# Mutations in a minibinder against a Zn-ribbon domain-containing OB-fold protein

The target was a Zn-ribbon domain-containing OB-fold protein from Alphaproteobacteria.

Target sequence: MVPAPDVEERKAYDEALMEGRLLVRHCNACDAHHHYPRSYCPFCGSGDTDWTVAAGTGHVYTLTRWRQRDKVVVAAYVTLPEGPSVLSLIVGDDAQGLTIGDEVRLAATQGSGSMPSFACTNGEQDRLS

Starting binder sequence: GEEEEEEEEASPEELEAFKEIVRSFVKRYMEARRAGDRKGLARLKREFLEEARRKFPEQLQRMAAMILEALDEDMYEFVELILN

Predicted starting complex, target first:
Amino acid sequence: MVPAPDVEERKAYDEALMEGRLLVRHCNACDAHHHYPRSYCPFCGSGDTDWTVAAGTGHVYTLTRWRQRDKVVVAAYVTLPEGPSVLSLIVGDDAQGLTIGDEVRLAATQGSGSMPSFACTNGEQDRLS
Amino acid sequence: GEEEEEEEEASPEELEAFKEIVRSFVKRYMEARRAGDRKGLARLKREFLEEARRKFPEQLQRMAAMILEALDEDMYEFVELILN
């Protein structure tokens, strides 16, 4: 018996995130996606779920801001094309102008823990390639 | 849209009061979770969100919802970031 406990799923999620990849779960029984590592699908109860690597894009569903020391921190739920909304930090100077519906993209951050970071897409890719 | 009054910005005093409520909630959340008290945990979550809605501007109400989700999903770094 090889269990699929939350511990192993969480390790895979955290390691991928530290490598710049965001994982989400897909339930093969009901076709729903969920973000957080779990033993089974929260919608139908099936244990038949697999990791999917998210595209790394999304749009802001809601956000909040607060001052922390000398900086303003922006946290947001980012809705992925895969379906789930992901609690994230928004990085970059453009974060202060961010509004609901704006496009964002997974950012290369320190990769500490389970906390993904996203950045506004407007200026990020225009000059690379 | 433009808001007419506070613009949702919490004062330093409001933020500190909010953090104290969060610290208390986190402690009780963890106790209920360890005890397997699912009904008590559900009630604590509702009361926490209702208290935030009554006492604090929308900025902190959204933070309360985010904190709750982070706790449910073992994303404790987010909670620690806020409580700083």

Nothing was tested at the bench, so all structures and effects on binding described here are computed predictions.

## Step 1: E73R and E77R

The binder mutations E73R and E77R together came out behind the starting design in the prediction. In helix 3, E73 had formed a salt bridge with target R38; arginine lost it, though it still packed against target Y36. In helix 4, R77 settled against target S112, which the glutamate had only grazed. The lost charge pair was a plausible cause, but the two mutations were not separated, and neither was kept.

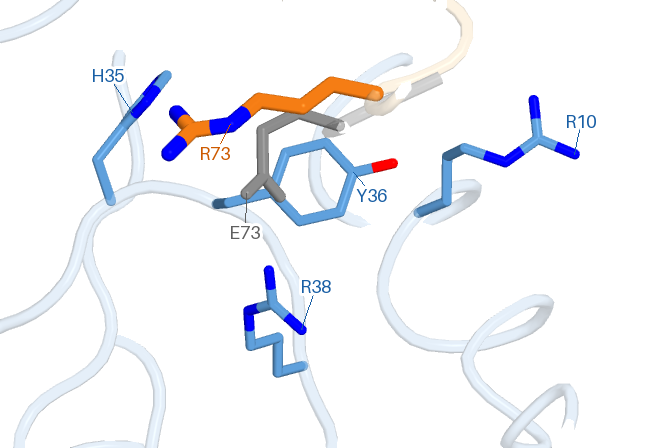
E73R beside target R10, H35, Y36 and R38, with the old side chain in gray, the new one in orange and target residues in blue. Each close-up shows one of several predicted models, with close polar atoms joined by dashes; only those that persist from model to model count as bonds in the text.

## Step 2: M75Y and I82V

With M75Y and I82V, predicted affinity rose. In the binder loop after helix 3, Y75 retained the methionine's packing against target Y36 and M115, exchanged target S114 for L87, and hydrogen-bonded to the M115 backbone. In helix 4, the smaller V82 lay against target W66, as isoleucine had. This step alone could not apportion the gain. The double mutant became the parent sequence.

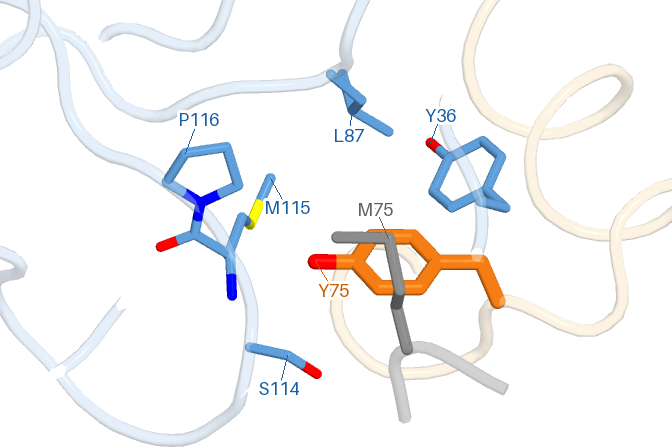
M75Y among target Y36, L87, S114, M115 and P116.

## Step 3: M66F

M66F was predicted to weaken binding greatly. Binder M66, in helix 3, lay across the target's strands, touching T62, L63, T64, A75, A76 and Y77. Phenylalanine kept all of these and added target L87, so the contacts did not explain the result. Possibly a rigid ring fitted this surface less comfortably than a flexible methionine, which was retained.

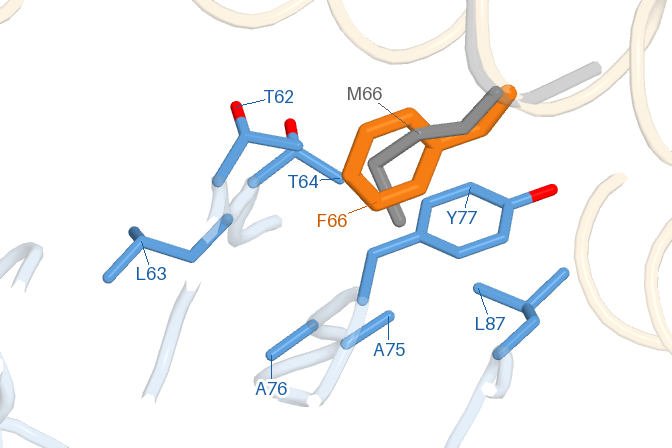
M66F against target T62, L63, T64, A75, A76, Y77 and L87.

## Step 4: L15R

L15R was predicted to bind worse than the parent sequence and was discarded. Both residues, in binder helix 1, packed against target W66, but arginine brought a positive charge close to target R67. The binder also shifted, and its F78 lost contact with W66. Charge repulsion may have disturbed the hydrophobic packing around the tryptophan.

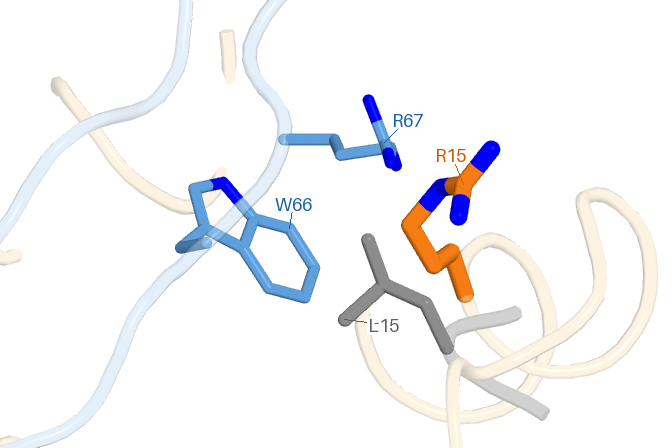
L15R next to target W66 and R67.

## Step 5: L15Y and M66R

Combining L15Y with M66R was predicted to be severely damaging. The binder could no longer be placed reliably, so the new contacts were unknown. Previously, L15 had rested on target W66 and M66 on the target's strands. Burying a charge at binder position 66 would probably be costly, although the bulkier tyrosine could also have contributed. Both mutations were dropped.

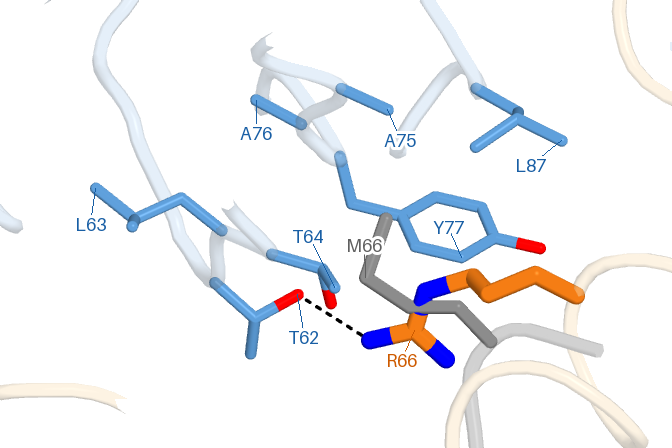
M66R with target T62, L63, T64, A75, A76, Y77 and L87.

## Step 6: E4Y and A10P

Predicted affinity fell with E4Y and A10P, both in the binder's N-terminal loop. Position 4 made no lasting target contact as either residue, and P10 only brushed target W66. Farther away, binder Y75 lost its packing against target M115. These small differences offered no clear explanation, and the parent sequence stood.

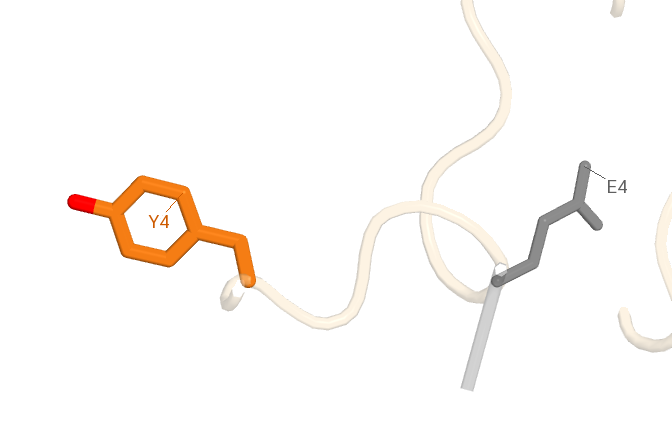
E4Y, with the old binder laid onto the new pose and no target residue near enough to draw.

## Step 7: A70F and E77K

The pair A70F and E77K came out far behind in the prediction and was not retained. No dependable binding arrangement emerged. In the parent sequence, binder A70 in helix 3 had lightly touched target Y77 and L87, while binder E77 had packed against target G113 and hydrogen-bonded to the S114 backbone. Phenylalanine may have crowded the interface, or lysine may have broken the hold on that target loop.

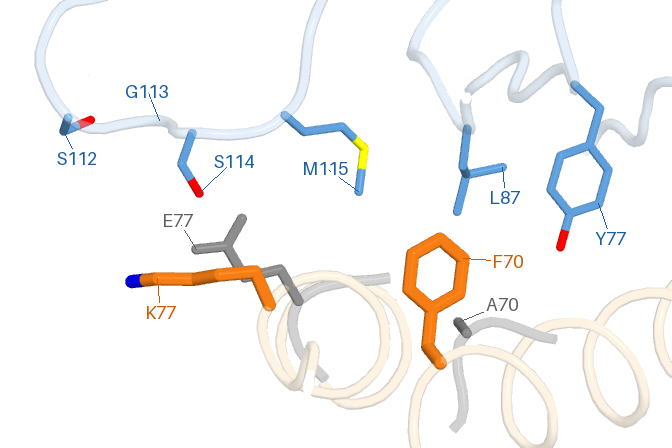
E77K and A70F with target Y77, L87 and S112 to M115.

## Step 8: E51R and E69D

E51R with E69D was predicted to weaken binding. Binder position 51, in helix 2, had no persistent target contact before or after. In helix 3, E69 had packed against target Y77, whereas the shorter aspartate hydrogen-bonded to it instead. Lost packing may have mattered, but an indirect effect of R51 could not be excluded. The parent sequence was unchanged.

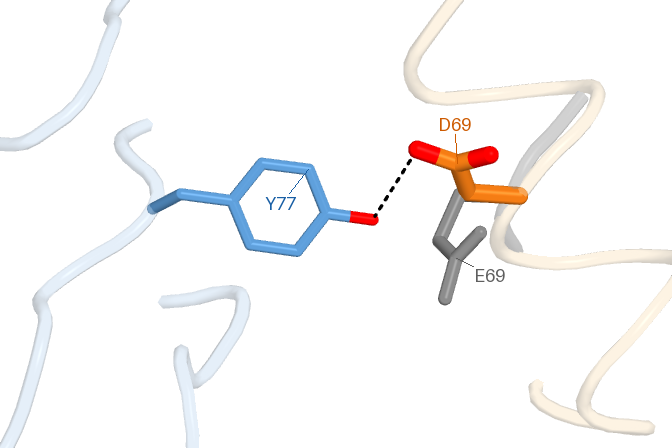
E69D beside target Y77.

## Step 9: D74E

D74E was predicted to be tolerated, with essentially no change in binding. In the parent sequence, this binder loop residue had no stable target contact, and the longer glutamate only just reached target R38. The same charge at the edge of the interface apparently served about equally well, and aspartate stayed.

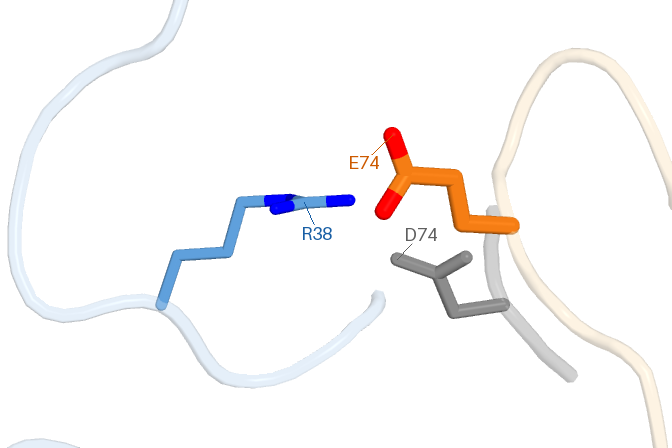
D74E near target R38.

## Step 10: Y75M

Reverting binder position 75 with Y75M left predicted affinity about level. Methionine gave up the hydrogen bond to the target M115 backbone but packed against target Y36, L87, S114 and M115. Because this variant differed from the starting design only by I82V, it suggested that the valine had supplied most of the gain in step 2. The parent sequence kept Y75.

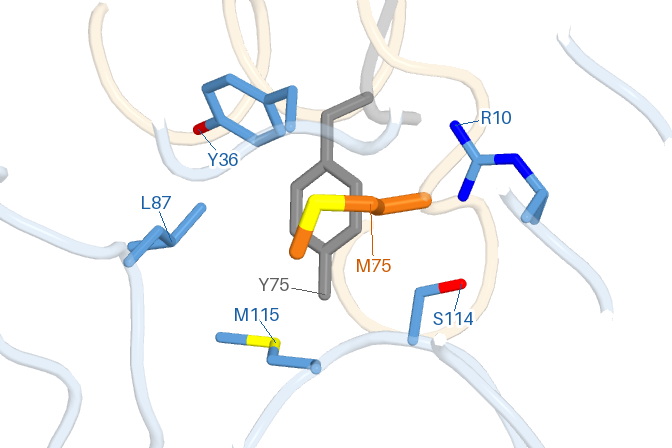
Y75M among target R10, Y36, L87, S114 and M115.

## Step 11: Q59S

Q59S was predicted to strengthen binding. In binder helix 3, glutamine had made a backbone hydrogen bond to target T64 and packed against target R65. Serine preserved that bond and added hydrogen bonds to T64 and to the R65 backbone. A short hydroxyl side chain seemed to suit this close approach to the strand, and S59 entered the parent sequence.

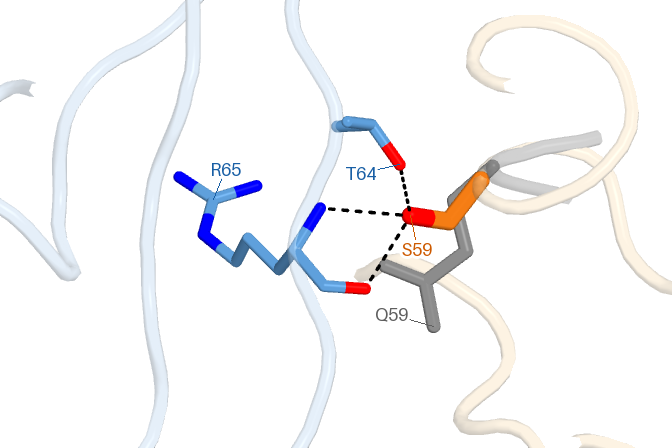
Q59S beside target T64 and R65.

## Step 12: E73R

On its own, E73R was predicted to bind far worse than the parent sequence. Binder E73 had made a backbone hydrogen bond to target R38; arginine instead packed against target Y36 and placed like charges together at R38. Binder S59 also lost its added hydrogen bonds. Repulsion from R38 was a likely cause, consistent with step 1, and glutamate was retained.

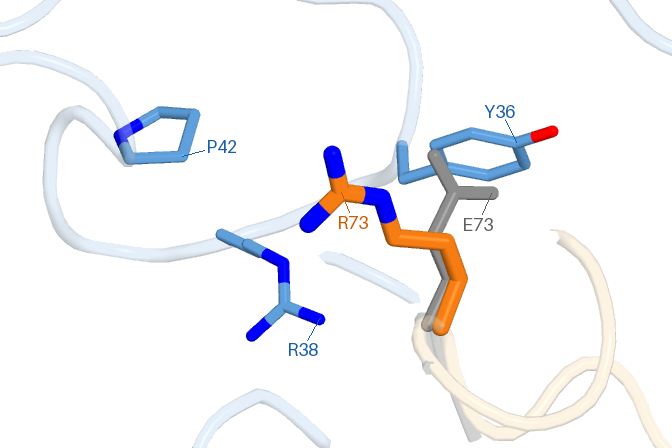
E73R near target Y36, R38 and P42, with the old binder laid onto the new pose.

## Step 13: R62V, M63I and Y75V

The combination of R62V, M63I and Y75V was predicted to be advantageous. In binder helix 3, R62 had hydrogen-bonded to the target L63 backbone but sat near the positive target R65; valine removed that charge and packed against target T64. Binder I63 covered target T64 and W66, as methionine had, while V75 kept only target Y36.

Elsewhere, binder K19 and E69 gained hydrogen bonds to target Q68 and Y36, respectively, although S59 lost its added ones. Relief of repulsion may have helped, but no mutation could be credited individually. All three passed into the parent sequence.

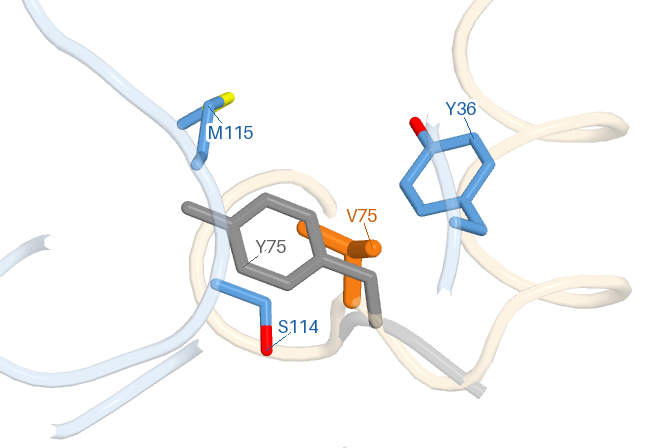
Y75V with target Y36, S114 and M115, with the old binder laid onto the new pose.

## Step 14: E69D

Predicted affinity fell when E69D was made alone. Binder E69 had packed against and hydrogen-bonded to both target Y36 and Y77, but aspartate reached only Y77. Binder K19 also lost its bond to target Q68. With the charge unchanged, side-chain reach appeared to matter, in agreement with step 8. Glutamate stayed.

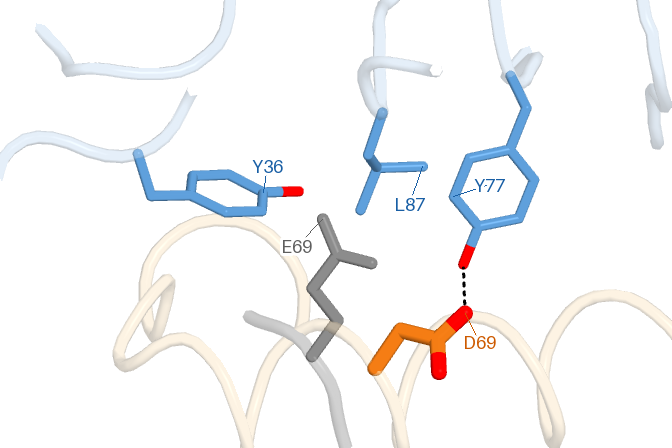
E69D with target Y36, Y77 and L87.

## Step 15: N84D

N84D made no appreciable difference in the prediction. At the binder's C-terminus, asparagine had made backbone hydrogen bonds to target Q68 and R69. Aspartate kept the first and replaced the second with a salt bridge, which may have been worth little at a chain end open to water. The mutation was not adopted.

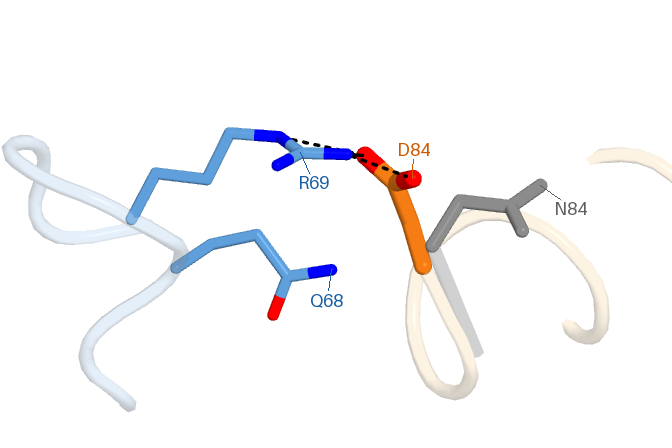
N84D beside target Q68 and R69.

## Step 16: L15V and A65L

Together, L15V and A65L were predicted to bind worse. Binder V15 no longer held leucine's contact with target W66, while position 65 in helix 3 only skimmed target Y77 as either residue. The contacts of binder K19 with target Q68 and binder L81 with target V73 also disappeared. Valine may have been too short, though its effect was not isolated. Neither mutation was kept.

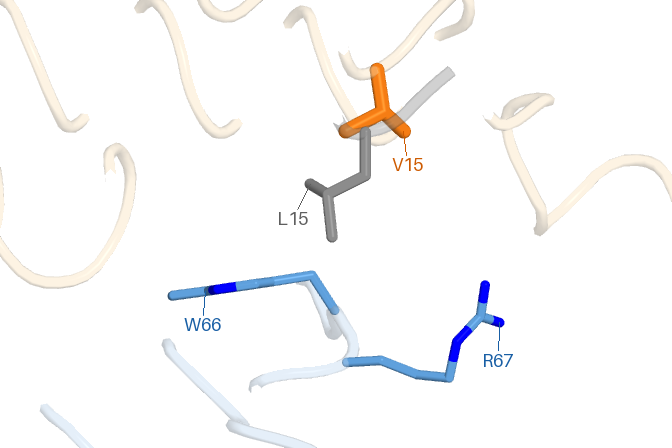
L15V near target W66 and R67.

## Step 17: E73Q and V75Y

With E73Q and V75Y, predicted affinity fell sharply. Binder Q73 still packed against target Y36 but lost the salt bridge to target R38 and the backbone hydrogen bond to target R10. Binder Y75 left Y36 for target H35, S114 and M115, and binder L15, K19 and E77 also lost contacts. Since earlier parent sequences had accommodated Y75, the missing negative charge was the likelier cause, though unproven. Both were set aside.

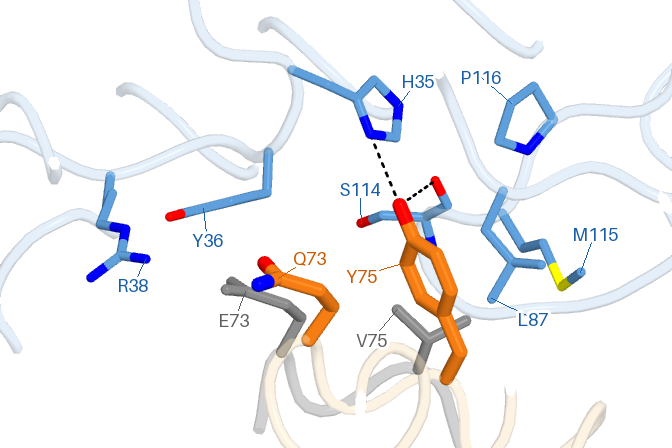
V75Y and E73Q among target H35, Y36, R38, L87, S114, M115 and P116.

## The design with Q59S, R62V, M63I, M75V and I82V

The best design was the one from step 13. It came out far ahead of the starting design in the prediction, and its interface was modelled with confidence.

Final binder sequence: GEEEEEEEEASPEELEAFKEIVRSFVKRYMEARRAGDRKGLARLKREFLEEARRKFPESLQVIAAMILEALDEDVYEFVELVLN

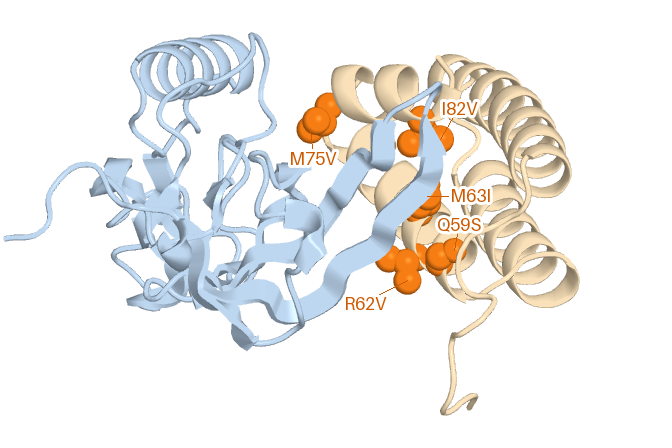
The whole final complex, with the target in pale blue, the binder in pale orange and side chains that differ from the start as orange spheres.

## What the predictions favored

The predictions favored a hydrophobic face on the target's strands. Binder L15, I63, F78, L81 and V82 surrounded target W66, binder V62 rested on target T64, and binder M66 spanned target T64, A75 to Y77 and L87. Methionine was preferred to phenylalanine at binder position 66, leucine to arginine at 15, valine apparently to isoleucine at 82, and a small polar serine to glutamine at 59.

Beside that face, the predictions favored binder glutamates: E69 for its reach to target Y36 and Y77, and E73 for its negative charge near target R38. Binder E77 held the backbone of target S114 and M115, although it was never mutated alone. Binder positions 74 and 84 tolerated conservative changes, and position 75 accepted methionine, tyrosine or valine in suitable backgrounds.

The features to avoid, on these predictions, were positive charge near target R38 or R67, and possibly R65, a shortened side chain at binder position 69, and an aromatic ring or probably a charge at binder position 66.